Client: How does a binder grip a surface that mixes arginines and acidic groups with exposed hydrophobic side chains? My target is the CRP-like protein Clp from Xanthomonadales, and I have a 91-residue minibinder.

Target: MIDIAALSAYVPVTRRRLRAGQYLYRAGQRFNALYIVHAGFLRTSLCSDDGRQQVTGFPMRGELLGVESIGSDRYSVDVVALDTCEVIELAYPAVMTACAAMNALQALLTQALATELRRDHYWMLTLGTLGAEQRVAAFLLDLSRRHRALGFCASHFLLRMSRVDIASFLGLKHETVTRALSQLAARGIIAVERREIRIVCTEKLQRQADGPQVERRAA

Starting binder: MKFIVRVRDMDADNGSKYIDSMILEAEDALDAAKKYLEKKGFKDYHIEGEYLGEVTVFEYINEDLDNSADAYDKITMEDLRKLMLDVVKIN

Co-folded model of the target and the binder:
């Protein structure tokens, strides 16, 4: 996670506030900046020429935006705020100048790119090999780990994204996501109240994500 | 310990304006925020967490919301109010 105070010594930082539903940028806009999420949740998505849309992620505090467009003159995805967000705008030429002057900053940017690549590979594996309830369990566990990494409550959190957005991200129908959440709740593994998820037992949720193979081997 | 809890004006152009403040006895910043919310009569809220004295809170502003998973998509972020609290220890 990038330390904004340390970064500001080398790169001008501009804070921007976004309201829910406001776009930070759209695919096709000129690429001129990277962004760091300071507060809130966003949704990233691709849209094909024929209007198909795929949600690609839900960035939150500490995550970089725009890195997939480095080396291009235009942003490749849409980014929209899901609640009131604050982002730190970093002019891309200034970032590159700072990286040239500070090897540690270049290393941090490289590590952030590698981490995003590994995350994308993890979700490719999940989409390619797991059933619907397993994908939903894995999604909740990923959010839990990300909350923990920030020092937030890992077992009780607010979902800013819609069921339709979750379904797009996981390659499922909206009704399938709803049913999977209801089944996890009926088994007492999670509690769902309005926009909030409470993970009652992380170990049981992990077993749901892993499937019956883990339970048979543990027995 | 004593803390001052200040509520940000979410409509202001900069983060230095506040719409309320209160001095409280508390064990830490999160406890101070909880006590502020209780004292002001907030009843239906979620505290996201505390980071460097910033406490983010979401208040549900519709009382008739269904708790089922099917109702989730009918509840949008417009049904919640975001509050940002700045909490500073003052001994």
């Amino acid at each position: 996670m990038i330390d904004i105070a340390a970064l500001s010594a080398y790169v001008p930082v501009t804070r921007r506030r976004l309201r829910a539903g406001q776009y930070l940028y759209r695919a096709g806009q000129r690429f001129n900046a990277l962004y760091i999420v300071h507060a809130g949740f966003l949704r990233t998505s691709l849209c094909s020429d024929d209007g198909r849309q795929q949600v690609t992620g839900f960035p939150m505090r500490g995550e970089l935006l725009g890195v997939e467009s480095i080396g291009s003159d235009r942003y490749s995805v849409d980014v929209v705020a899901l609640d009131t967000c604050e982002v730190i705008e970093l002019a891309y030429p200034a970032v590159m100048t700072a990286c040239a002057a500070m090897n540690a900053l270049q290393a941090l940017l490289t590590q952030a790119l590698a981490t995003e690549l590994r995350r994308d590979h993890y979700w490719m594996l999940t989409l390619g090999t797991l059933g619907a309830e397993q994908r939903v369990a894995a999604f909740l566990l990923d959010l839990s780990r990300r909350h923990r990494a920030l020092g937030f409550c890992a077992s009780h959190f607010l979902l800013r994204m819609s069921r339709v957005d979750i379904a797009s991200f996981l390659g499922l129908k909206h009704e399938t996501v709803t049913r999977a959440l209801s089944q996890l709740a009926a088994r007492g593994i999670i509690a769902v109240e309005r926009r909030e998820i409470r993970i009652v037992c992380t170990e049981k949720l992990q077993r749901q994500a892993d499937g019956p193979q883990v339970e048979r081997r543990a027995a | 310990m004593k803390f001052i809890v200040r509520v940000r004006d979410m409509d202001a152009d900069n983060g230095s304006k506040y719409i309320d403040s209160m001095i409280l006895e508390a064990e830490d910043a999160l406890d101070a925020a909880k006590k502020y919310l209780e004292k002001k009569g907030f009843k239906d809220y979620h505290i996201e967490g505390e980071y460097l004295g910033e406490v983010t809170v979401f208040e549900y502003i519709n009382e008739d919301l269904d708790n089922s998973a099917d109702a989730y998509d009918k509840i949008t972020m417009e049904d919640l109010r975001k509050l940002m609290l700045d909490v500073v220890k003052i001994n």

Consultant: It has to pair charges and cover greasy patches without stranding polar groups. Every structure and outcome here is predicted by computation, and none is measured. Each trial mutates the binder and is compared with the reference, the best design so far.

Client: What about glycine 49 to tryptophan, leucine 65 to glutamate and alanine 69 to aspartate?

Consultant: That ranks worse. Helix residue Asp69 adds a hydrogen bond to target Ser182, but loop position 65 stops packing against target Arg194, and Trp49 only grazes the surface. The lost packing may outweigh the new bond.

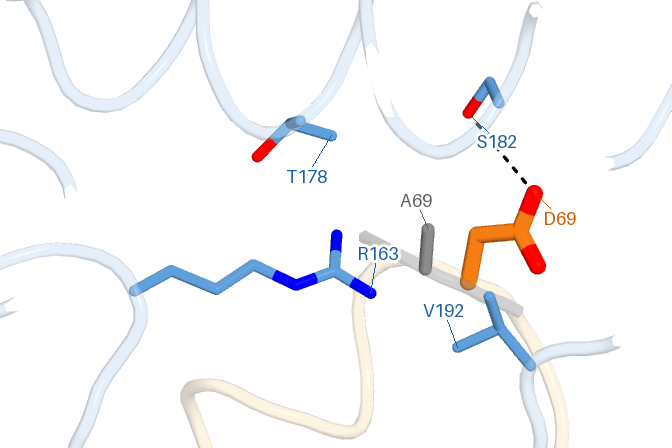
Alanine 69 to aspartate near target Arg163 and Ser182, with the old side chain gray, the new orange and target residues blue. In every panel, a dashed line is a polar contact in that particular model; a bond that most other predictions lack is treated as absent in the text.

Client: And glutamate 50 to aspartate with tyrosine 51 to histidine?

Consultant: The prediction is about level, so the reference stays. On this strand, Asp50 settles against target Phe152 while His51 gives up tyrosine's contact with target Arg61, possibly an even trade.

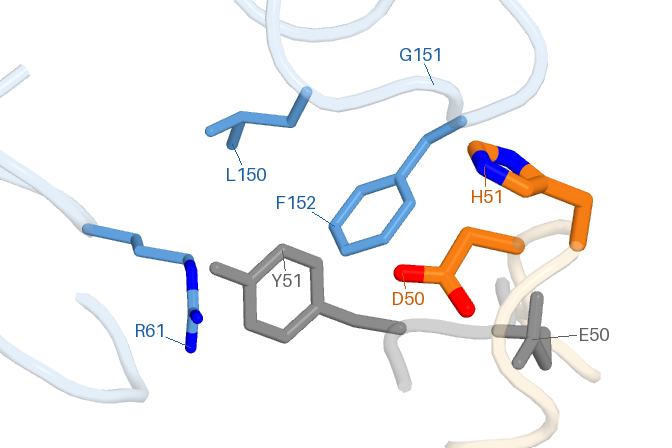
Glutamate 50 to aspartate and tyrosine 51 to histidine, near target Arg61 and Phe152.

Client: Suppose we combine methionine 10 to glycine, tyrosine 72 to arginine and aspartate 73 to alanine?

Consultant: It comes out far behind, without a reliable docked arrangement. Binder Tyr72 and Asp73 both lie against target Arg163 in the reference. Adding positive charge and removing negative charge there plausibly hurts.

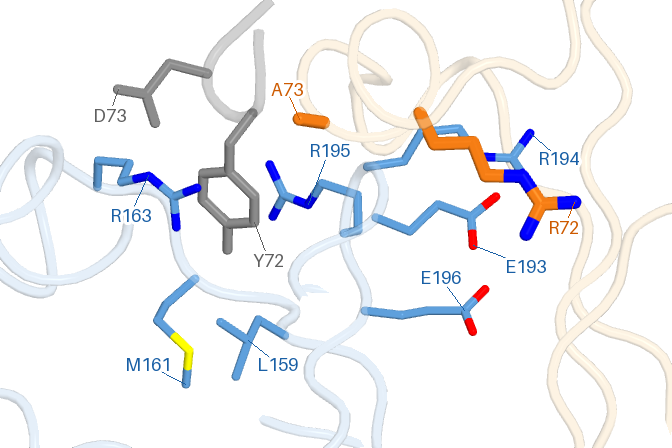
Tyrosine 72 to arginine and aspartate 73 to alanine, overlaid on the reference pose near target Arg163 and Arg195.

Client: How about glutamate 48 to histidine, aspartate 70 to threonine and aspartate 73 to glutamate?

Consultant: This ranks far worse, and its placement is uncertain. Histidine probably cannot replace binder Glu48's salt bridge to target Arg160, and a longer acid may disturb binder Asp73's hydrogen bonds. Binder Asp70 has no stable contact to lose.

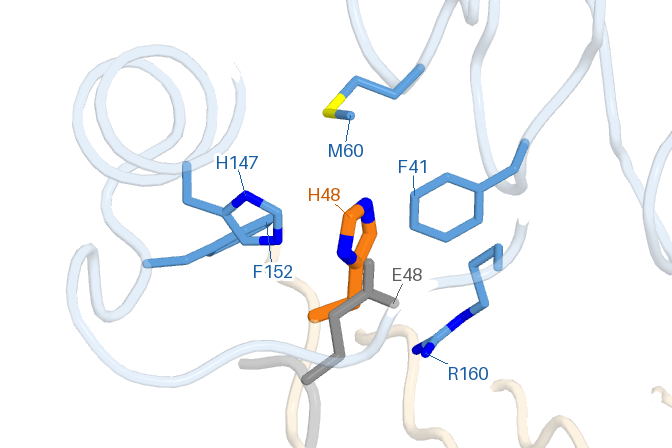
Glutamate 48 to histidine beside target Phe152 and Arg160.

Client: What does asparagine 67 to aspartate do alongside tyrosine 72 to phenylalanine?

Consultant: The pair comes out ahead and becomes the reference. Loop residue Asp67 gains a salt bridge to target Arg194. Phe72 loses tyrosine's hydrogen bond to the target Met161 backbone, but keeps its packing and bonds through its own backbone to target Arg195. Either mutation could be responsible.

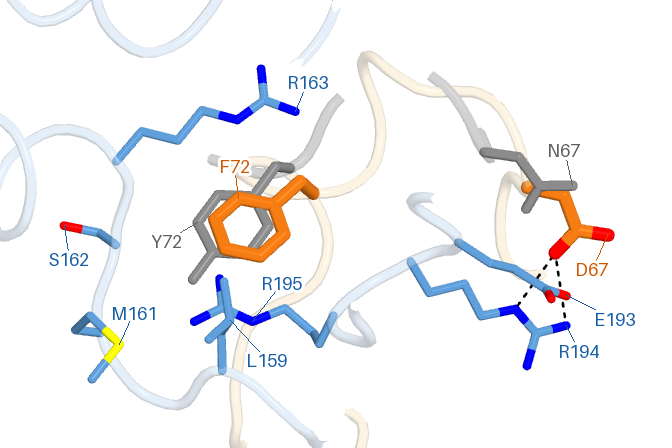
Tyrosine 72 to phenylalanine and asparagine 67 to aspartate, near target Leu159, Arg194 and Arg195.

Client: Then tyrosine 51 to isoleucine, alanine 69 to leucine and alanine 71 to serine?

Consultant: These rank better, and all are carried into the new reference. Ile51 retains contact with target Arg61 and Phe152 and adds Leu150. Where alanine scarcely reaches the target, Leu69 nestles against its Leu181, Ser182 and Val192. Ser71 makes no lasting contact, so covering hydrophobic surface is the likeliest benefit.

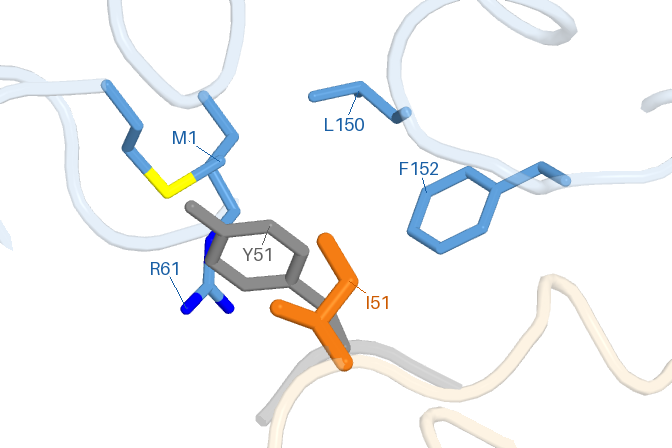
Tyrosine 51 to isoleucine among target Arg61, Leu150 and Phe152.

Client: What happens with isoleucine 75 to valine and lysine 82 to glutamate?

Consultant: The design falls far behind. Val75 still rests on target Arg194 and Arg195. Glu82, however, forfeits lysine's salt bridge to target Asp83, and putting acid near acid is the more obvious suspect.

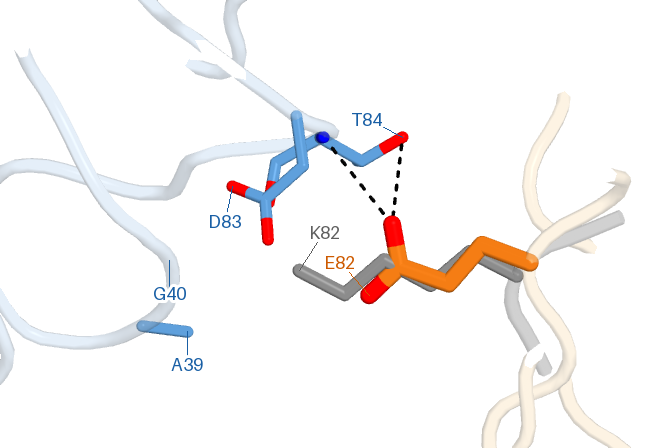
Lysine 82 to glutamate beside target Asp83 and Thr84.

Client: And aspartate 13 to glutamine with glutamate 54 to glutamine?

Consultant: The ranking is far worse. Gln13 loses a backbone hydrogen bond to target Arg17. Gln54 keeps neither glutamate's hydrogen bond to target His38 nor its salt bridge to Arg61, suggesting that a neutral amide is a poor substitute.

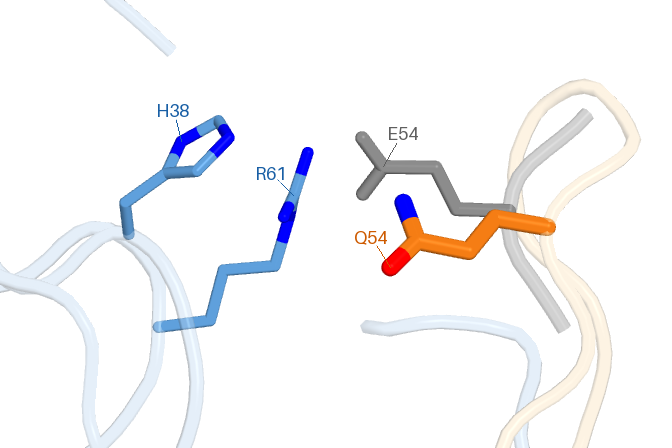
Glutamate 54 to glutamine near target His38 and Arg61.

Client: Consider isoleucine 51 to glutamine, aspartate 67 to tryptophan and methionine 77 to asparagine.

Consultant: Together they rank far worse. Gln51 hydrogen-bonds to target Arg61 but leaves Leu150. Trp67 trades the salt bridge with target Arg194 for packing, and Asn77 withdraws from target Leu158 and Arg160. Both charge pairing and hydrophobic cover seem to suffer.

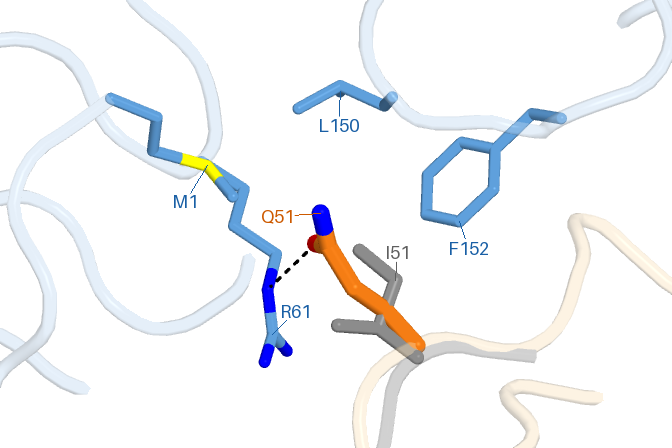
Isoleucine 51 to glutamine near target Arg61, Leu150 and Phe152.

Client: What of histidine 46 to phenylalanine, glutamate 48 to histidine and isoleucine 75 to valine?

Consultant: That set lands far behind. Phe46 adds packing on target Leu158 but cannot hydrogen-bond to Glu196 as histidine does. His48 touches target Arg160 without a salt bridge, while Val75 preserves the packing. The missing polar pairings may explain it.

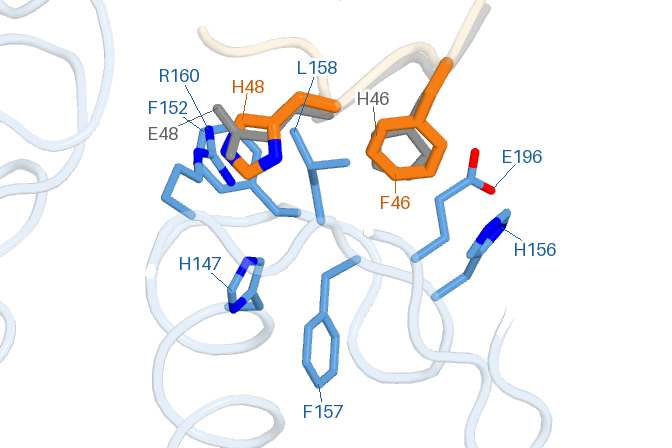
Histidine 46 to phenylalanine and glutamate 48 to histidine, near target Arg160 and Glu196.

Client: How do phenylalanine 3 to tyrosine, glutamate 50 to tyrosine and phenylalanine 72 to tyrosine fare?

Consultant: They rank worse. Positions 3 and 50 have little or no target contact before or after. Tyr72 regains the bond to the target Met161 backbone but leaves Val192 and Arg194, hinting that the plain ring sits better.

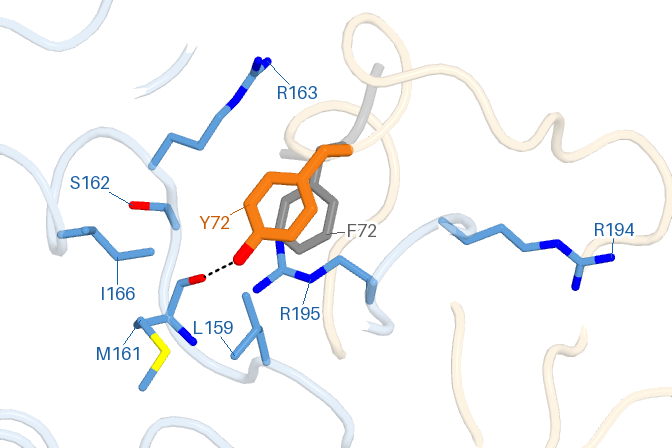
Phenylalanine 72 to tyrosine among target Leu159, Met161 and Arg195.

Client: And phenylalanine 58 to isoleucine with aspartate 70 to tryptophan?

Consultant: The prediction puts it far behind. Trp70 finds target Thr178, but strand residue Ile58 holds only target Leu158, losing Arg160. A flat ring probably lies against arginine better than a branched chain does.

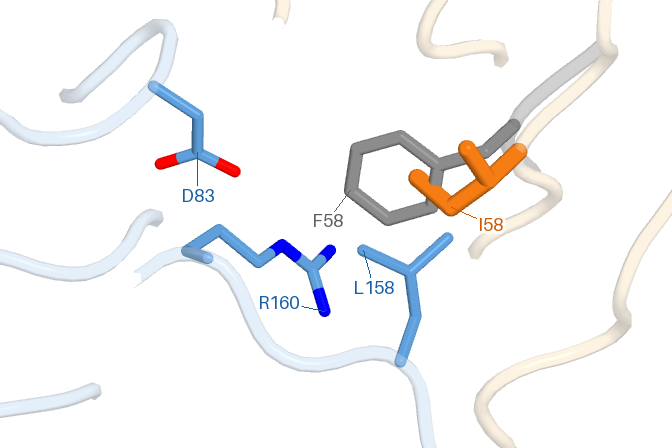
Phenylalanine 58 to isoleucine near target Leu158 and Arg160.

Client: What about methionine 10 to phenylalanine and phenylalanine 58 to tyrosine?

Consultant: This ranks worse. Phe10 adds packing on target Arg17 and Ala39, and Tyr58 adds hydrogen bonds to target Asp83 and Arg160. Those gains do not explain the result, though binder Asp13, His46 and Glu54 lose hydrogen bonds elsewhere.

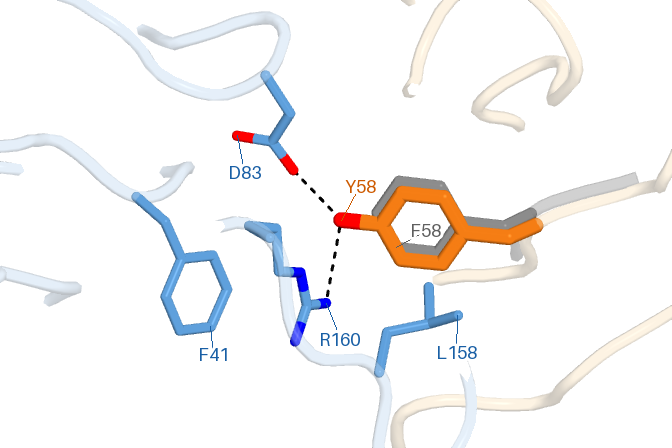
Phenylalanine 58 to tyrosine beside target Asp83, Leu158 and Arg160.

Client: Suppose we take leucine 65 to glutamate, leucine 69 to aspartate and phenylalanine 72 to tyrosine?

Consultant: It comes out behind. Neither new acid holds on to the target, whereas the leucines cover its Arg194, Leu181 and Val192. Tyr72 packs only against target Arg163. Nearby arginines apparently do not make every position suitable for an acid.

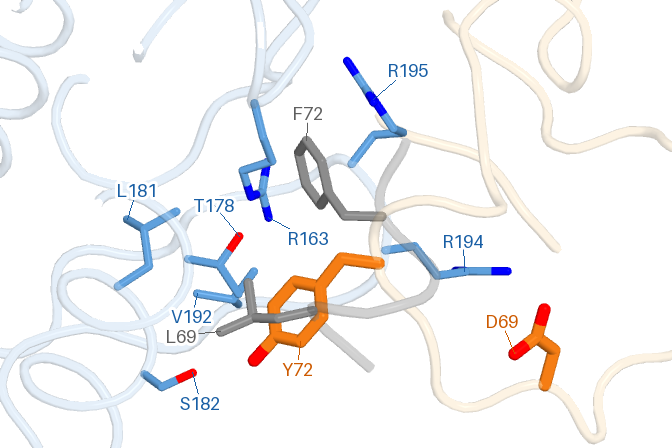
Phenylalanine 72 to tyrosine and leucine 69 to aspartate, near target Arg163, Leu181 and Val192.

Client: And phenylalanine 58 to isoleucine, tyrosine 60 to glutamate and aspartate 70 to lysine?

Consultant: That ranks far worse, with no dependable binding geometry. The lost rings cover target Leu158, Arg160, Arg194 and Glu196 in the reference. Glu60 might also repel target Glu196, tyrosine's hydrogen-bond partner, and Lys70 might repel target Arg163.

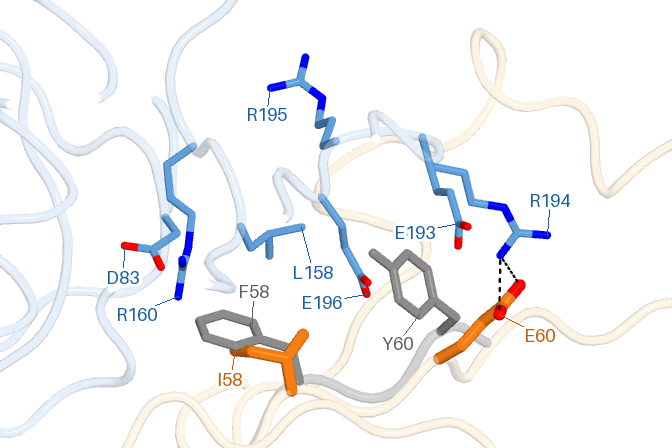
Tyrosine 60 to glutamate and phenylalanine 58 to isoleucine, near target Leu158, Arg160 and Glu196.

Client: What about glutamate 54 to aspartate, leucine 69 to alanine and methionine 77 to leucine?

Consultant: The variant ranks worse. Asp54 keeps the charge but misses target His38 and Arg61. Ala69 uncovers target Leu181 and Ser182, and Leu77 loses target Leu158. Each may simply lack the reach.

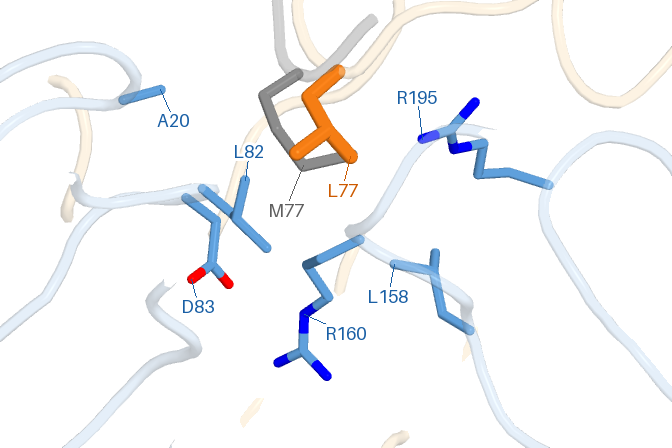
Methionine 77 to leucine near target Asp83, Leu158 and Arg160.

Client: Which design is best overall?

Consultant: The reference carrying Ile51, Asp67, Leu69, Ser71 and Phe72. It ranks far better than the start, with a confidently predicted interface.

Final binder: MKFIVRVRDMDADNGSKYIDSMILEAEDALDAAKKYLEKKGFKDYHIEGEILGEVTVFEYINEDLDDSLDSFDKITMEDLRKLMLDVVKIN

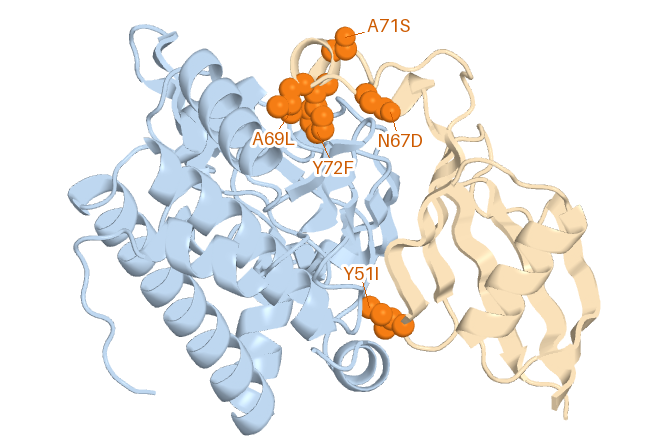
The final complex, with the target pale blue, the binder pale orange and side chains differing from the start as orange spheres.

Client: So what does this target want?

Consultant: Mutations come in groups, so individual roles are inferred. The predictions favor hydrophobic cover: binder Ile51 on target Leu150 and Phe152, Leu69 on target Leu181 and Val192, Phe72 on target Leu159 and Val192, and Phe58 and Met77 on target Leu158 and Arg160.

They also favor well-placed charges: binder Glu48 to target Arg160, Glu54 to Arg61, Asp67 to Arg194, Asp73 to Arg163 and Arg195, and Lys82 to Asp83. Binder His46 and Tyr60 supply rings that hydrogen-bond to target Glu196.

They disfavor neutralizing or reversing those charges, shortening the side chains at binder positions 54, 69 and 77, replacing Leu65 or Leu69 with acids, and adding hydroxyls to Phe58 or Phe72, even when new hydrogen bonds appear.